Student: What are the target and the starting design?

Tutor: The target is a VapC family toxin from a type II toxin-antitoxin system of Actinomycetes, possibly a single domain of it: MLVDTHILLWIAEDDPRLGERARELIGSRHPVYYSSMSVLELVIKKMRGRLRVANDICSHLDGEGLRQLPLVGEHSESIAEFPELIGHDPFDTVLLAQAKVKRLEFLTADRRLLALDYDWILDATK

The starting design is an 84-residue minibinder: SPKVSLAELRKLAEGLLKEMKGKIPDYKRKPGPNFLVYAVVMFKYELRKLFEKNGVDWKNLSEDDRALKDEMISRFIAAVKAAQ

The two are predicted to dock like this:
């Protein structure tokens, strides 16, 4: 299961928006992945002063038992499979494409991604 | 609820850490192989509830309260890893 960037923050801080079903999914799925692209997004937000995160993001996530999913060029090319997401946040689009290519469930709270109504896109608020 | 002192919050957090360490064998049995992620998520949940019950705003932690939180989580992770 691949976890969206915002959901990584919810897991880290025990955000109450993280649903009871989502907590059960985190316990029942193996591995629980975070994308290397999510690490890039978090670093960029930190550099812009929009987010407080530790300098050792990968070590923190790995230390809690999450596994990194590296971004490769095939994942980036596969965003073309989602033309309806043109103009969307490229971080979210690339994560979705990465999950599809790797045949992973995708845990998100993004209403537009959830509205695609794929059974492998799971709602983190539930 | 009025916020408790840092010393009282630490005492309560130490008690929770001991209690949750006692649950590690249950997590290792169920949910099973991904129990590190789950156990840590459950400990954070209980720690947040403890802080909020004692007048600490989890969304706006002081420097000292955040240091206590981070210490408790780190010590629990170490305990879970030692049980693997």
């Amino acid at each position: 299961m691949l976890v969206d960037t915002h959901i990584l923050l919810w897991i880290a801080e025990d955000d109450p928006r993280l649903g009871e079903r989502a907590r059960e999914l985190i316990g029942s799925r193996h591995p629980v992945y975070y994308s290397s692209m999510s690490v890039l997004e978090l670093v960029i937000k930190k550099m812009r002063g929009r987010l407080r995160v530790a300098n050792d993001i990968c070590s923190h996530l790995d230390g809690e038992g999450l596994r990194q999913l590296p971004l490769v060029g095939e994942h980036s090319e596969s965003i073309a499979e989602f033309p309806e997401l043109i103009g969307h946040d490229p971080f979210d689009t690339v994560l979705l494409a990465q999950a599809k290519v790797k045949r992973l469930e995708f845990l998100t709270a993004d209403r537009r991604l959830l509205a695609l109504d794929y059974d492998w896109i799971l709602d983190a608020t539930k | 609820s009025p916020k408790v002192s840092l010393a009282e919050l630490r005492k309560l957090a130490e008690g929770l850490l001991k209690e949750m360490k006692g649950k590690i064998p249950d997590y290792k049995r169920k949910p099973g192989p991904n129990f590190l992620v789950y156990a840590v998520v459950m400990f954070k949940y209980e720690l947040r509830k403890l802080f909020e019950k004692n007048g600490v705003d989890w969304k706006n932690l002081s420097e000292d309260d955040r240091a206590l939180k981070d210490e408790m989580i780190s010590r629990f992770i170490a305990a879970v890893k030692a049980a693997q």

Student: Where do they meet?

Tutor: The target offers a helical stretch at I11 to E13, followed by a loop with D14 and P16. Another helix carries R23, I26 and G27 and leads into R29 and H30, and a further patch runs from G63 to G65. The binder lays its second helix across this site, with contacts also from its first and third helices and a loop. Every structure and binding outcome here is computed, not measured.

Student: What does the first round, R48M in the binder's second helix, do?

Tutor: Predicted binding is far weaker. R48 forms a salt bridge with target D14, packs against it and hydrogen bonds to its backbone. Methionine has length but no charge or hydrogen bond donor in its side chain, which probably matters here. The variant has no reliable placement on the target.

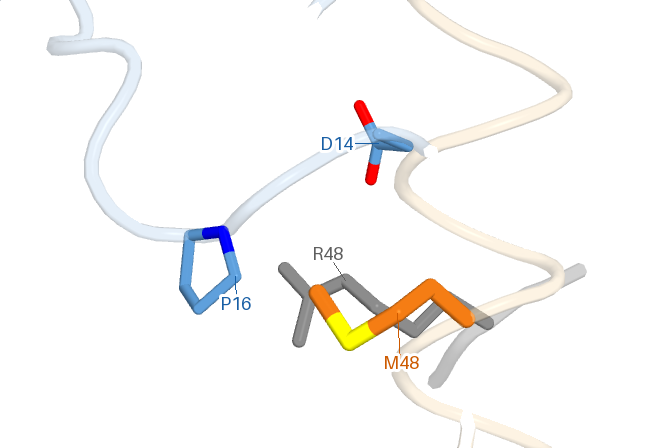
R48M beside target D14 and P16, with the old side chain gray, the new one orange and target residues blue. Only one of the repeated predictions is pictured each time, with dashes for its possible hydrogen bonds; the text goes by what most predictions agree on, which may be fewer bonds.

Student: What about Y45E, in the same helix?

Tutor: It ranks about the same, so the starting design stays. Y45 only grazes target D14 and R23, while glutamate makes a salt bridge with R23. Elsewhere, binder R48 is no longer close to that like-charged arginine, but binder K59 loses its packing on target P16. A new charge pair need not bring a net gain.

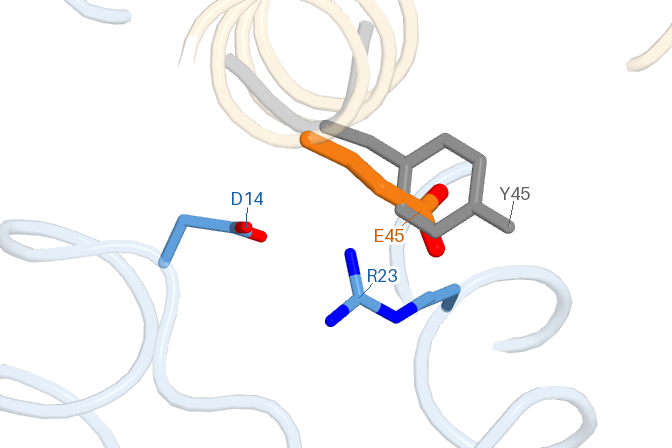
Y45E with target D14 and R23.

Student: And V40E, also in the second helix?

Tutor: That comes out far behind in the prediction, with no dependable bound arrangement. V40 rests against target E64. Glutamate would put a longer, negatively charged side chain next to another negative charge, so repulsion or crowding is a likely cause.

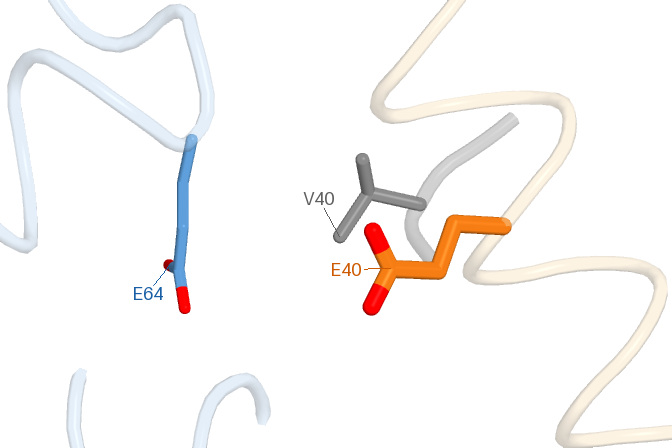
V40E with target E64.

Student: How does V37P fare?

Tutor: It ranks better and becomes the best design so far. V37, early in the second helix, packs against target I26 and G65. Proline keeps only G65, but binder V41 now reaches I26 and binder N34 packs on target G27. Proline is often tolerated near the start of a helix, and it may let this one settle a little differently.

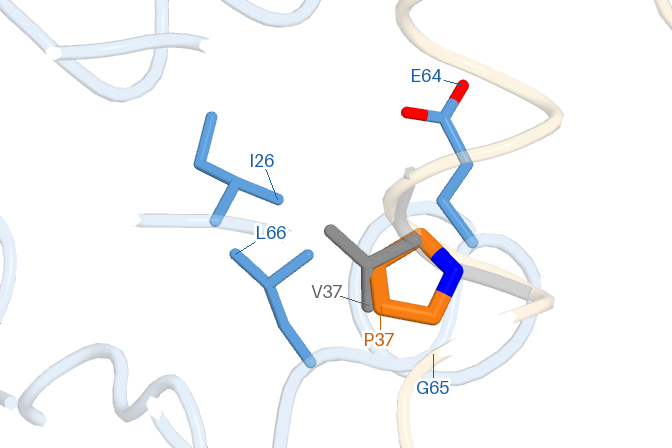
V37P with target I26, E64, G65 and L66.

Student: With P37 in place, what happens with R66F in the third helix?

Tutor: The prediction puts it far behind. R66 forms a salt bridge with target E13, whereas phenylalanine packs on target R52. Binder L61 gains a backbone hydrogen bond with R52, but binder P37 and Y45 lose their packing on target G65 and R23. The new contacts apparently cannot make up for the lost charge pair and packing.

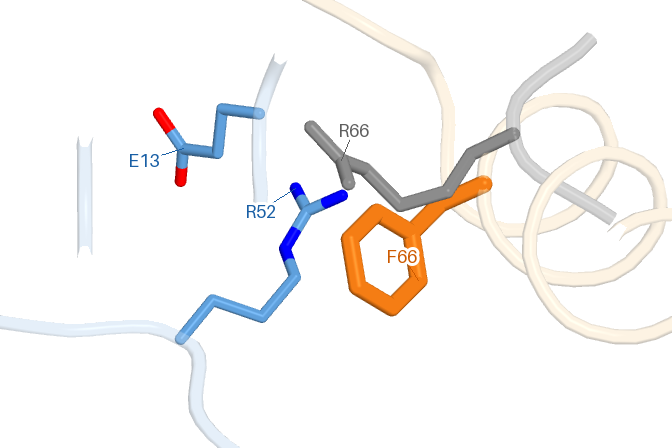
R66F with target E13 and R52.

Student: What does L36Q do, back in the second helix?

Tutor: Predicted binding is much weaker, and the binder's position becomes uncertain. L36 lies against target E64 and G65. Glycine has no side chain, leaving a stretch of backbone that leucine can cover. Glutamine is similar in size but polar, and probably suits that surface less well.

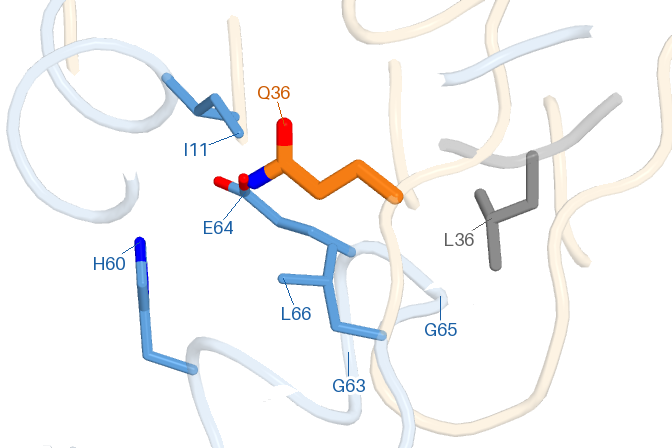
L36Q, laid onto the earlier design's pose, with target residues including G63, E64 and G65.

Student: And P31R, in the first helix?

Tutor: This one comes out ahead in the prediction and is carried forward with P37. P31 simply packs on target G27. Arginine keeps that contact, hydrogen bonds to the G27 backbone and reaches target E24 for a salt bridge. These additions seem to outweigh the loss of a hydrogen bond between binder N34 and target H30.

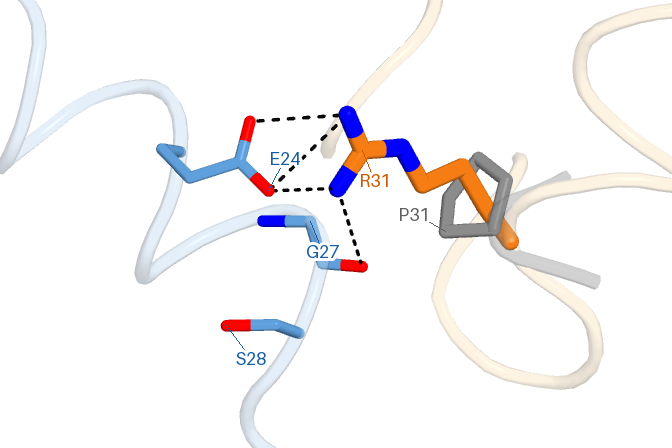
P31R with target E24, G27 and S28.

Student: What comes of R48P?

Tutor: It ranks far worse than the best design so far, and no convincing complex emerges. R48 here packs on target P16 as well as making its salt bridge and backbone hydrogen bond with D14. Proline can supply neither polar interaction. Unlike position 37, this position lies well into the helix, where proline may also distort the fold.

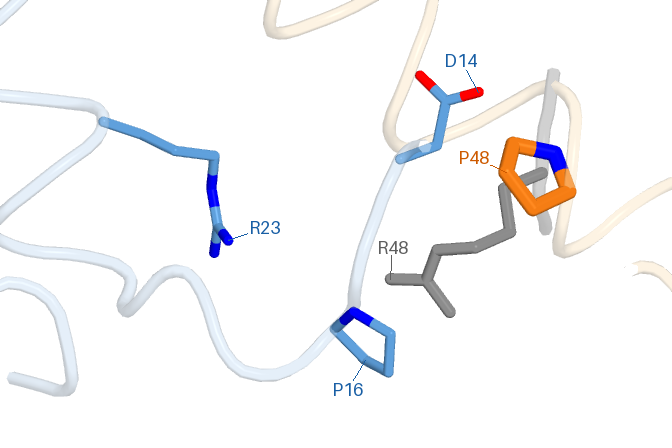
R48P with target D14, P16 and R23.

Student: How about N34R, at the start of the second helix?

Tutor: Predicted binding is far weaker. N34 hydrogen bonds to the backbone of target I26 and R29 and packs on G27 and H30. Arginine keeps only the H30 packing and comes close to the like-charged target R67. Binder K59 gains packing on target P16, but binder K81 loses its hydrogen bond to target G63. Asparagine's short amide seems to fit the backbone here in a way that arginine cannot.

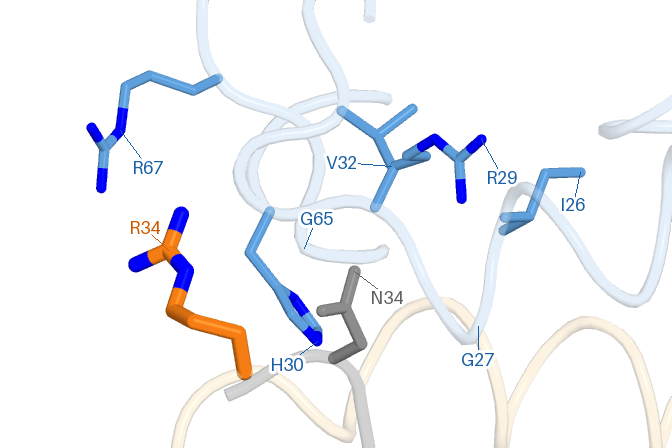
N34R with target residues including I26, G27, R29, H30 and R67.

Student: And its neighbor, F35L?

Tutor: It ranks better, so L35 joins R31 and P37 in the best design so far. Neither phenylalanine nor leucine touches the target consistently. Next door, binder N34 trades packing on target H30 for packing on S28. The effect may be indirect, and the contacts do not really explain it.

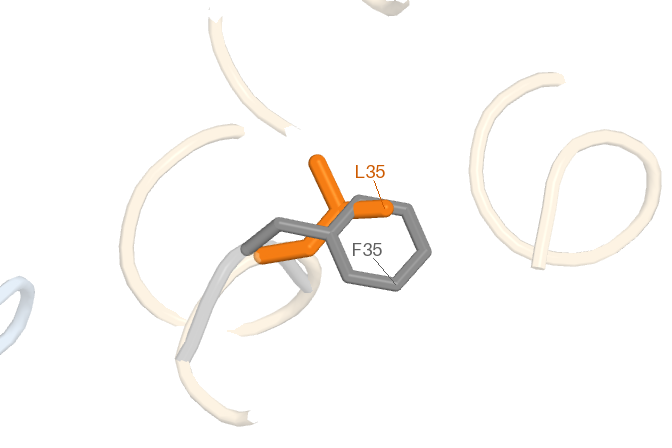
F35L, with no target residue close enough to be drawn.

Student: What does R48K do?

Tutor: It falls far behind in the prediction. Lysine keeps the salt bridge and backbone hydrogen bond with target D14 and packs on it, but lacks arginine's contact with P16. Binder Y45 gains packing on D14, while binder K81 loses its hydrogen bond to target G63. Positive charge alone seems insufficient. Arginine's reach and broad, flat tip may matter, though these contacts only partly explain so large a drop.

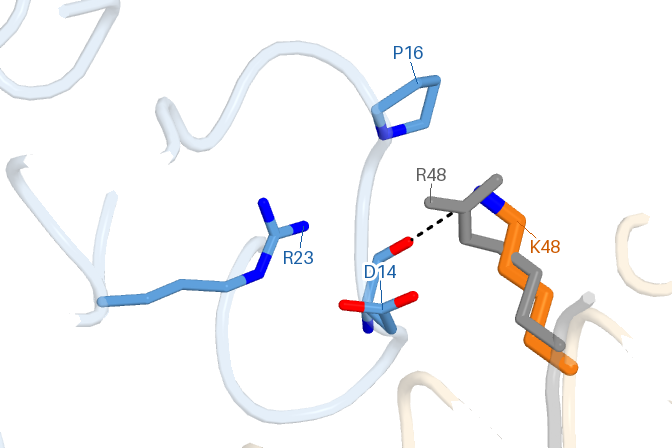
R48K with target D14, P16 and R23.

Student: What about K81R, in the third helix?

Tutor: The ranking is essentially unchanged, and K81 stays. Both side chains pack on target G63 and hydrogen bond to its backbone. Either long, positive side chain appears able to do that job.

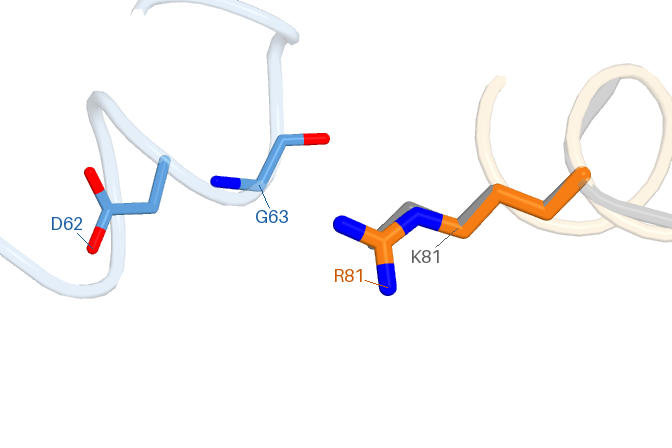
K81R with target D62 and G63.

Student: How does K44N, in the second helix, turn out?

Tutor: Far worse in the ranking. K44 hydrogen bonds to the backbone of target I11 and A12, packs on A12 and D14, and forms a salt bridge with E64. Asparagine retains only the I11 hydrogen bond. Binder Y45 and W58 gain packing on target D14 and E13, but binder R48 loses P16 and binder K81 its hydrogen bond to G63. A short, neutral side chain probably cannot link these parts of the target.

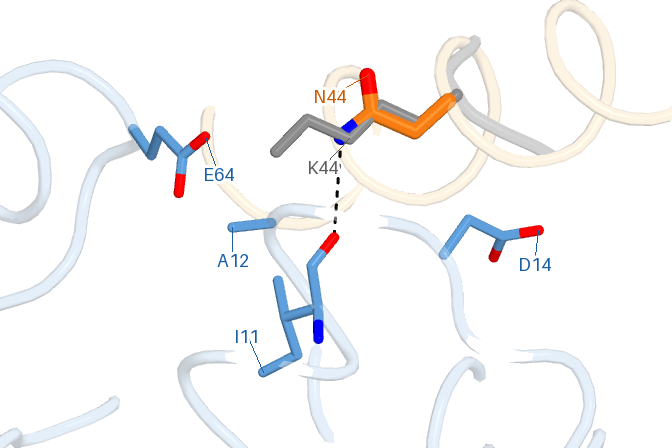
K44N with target I11, A12, D14 and E64.

Student: And R48Y?

Tutor: Predicted binding is much weaker. Tyrosine packs on target P16 but loses the salt bridge and backbone hydrogen bond with D14. Lysine keeps D14 without P16, and tyrosine does the reverse. With methionine and proline also far behind, the position seems to need arginine's combination of charge, hydrogen bonding and shape.

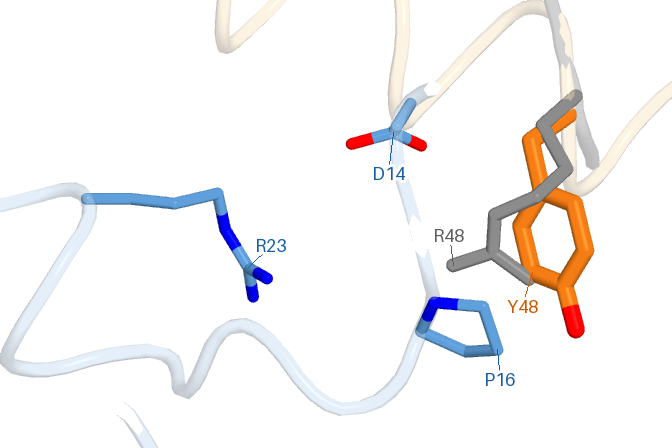
R48Y with target D14, P16 and R23.

Student: What happens with K44R?

Tutor: It ranks worse, though by less than K44N. Arginine keeps the salt bridge with target E64 and both the hydrogen bond and packing with A12. It loses the I11 hydrogen bond and the D14 packing. Keeping the charge probably limits the cost, while lysine's compact tip seems to fit these backbone oxygens better.

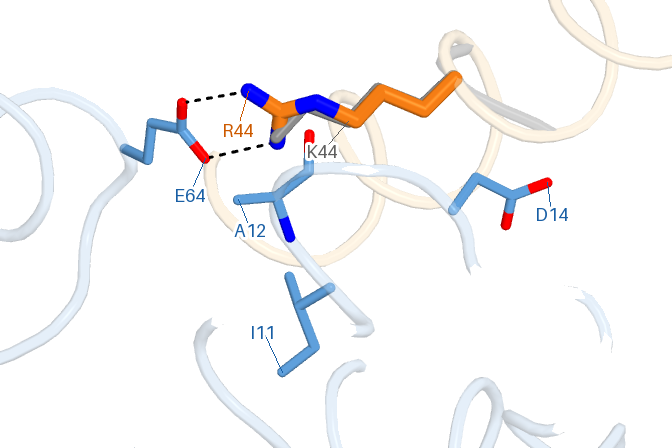
K44R with target I11, A12, D14 and E64.

Student: And V40T?

Tutor: It comes out about level in the prediction, so V40 stays. Threonine has nearly valine's shape and packs on target E64 just as valine does. Set beside V40E, this suggests that the position accepts some polarity if the side chain stays small and uncharged.

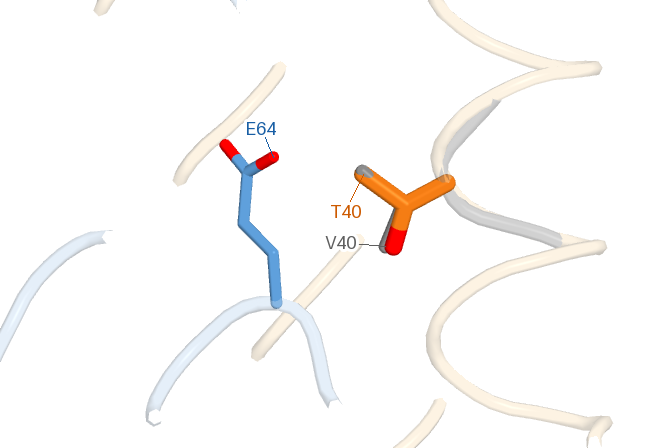
V40T with target E64.

Student: Which design is best overall?

Tutor: The one carrying V37P, P31R and F35L. It ranks far better than the start, and its predicted interface is confident. Its sequence is: SPKVSLAELRKLAEGLLKEMKGKIPDYKRKRGPNLLPYAVVMFKYELRKLFEKNGVDWKNLSEDDRALKDEMISRFIAAVKAAQ

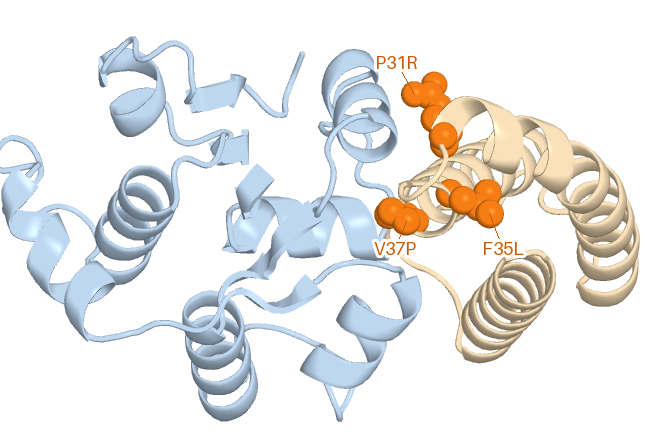
The whole final complex, with the target pale blue, the binder pale orange and the side chains that differ from the start as orange spheres.

Student: So what does this target want from a binder?

Tutor: The predictions favor positive side chains matched to its acidic residues and exposed backbone. On the binder, that means arginine at 48 for target D14 and P16, and lysine at 44 for target I11, A12 and E64. Arginine is also favored at 66 for target E13 and at 31 for target E24 and G27. At 81, lysine and arginine serve about equally against target G63.

Along the second helix, the predictions favor asparagine at 34 for the backbone of target I26 and R29. Against target E64 and G65, they favor leucine at 36, proline at 37 and a small, uncharged valine or threonine at 40. Leucine is preferred to phenylalanine at 35, for unclear reasons.

They weigh against an acid at 40, glutamine at 36, a long positive side chain at 34, and giving up the charge at 44, 48 or 66. Even exchanging lysine and arginine is predicted to weaken binding at 44 and 48, where shape appears to matter along with charge.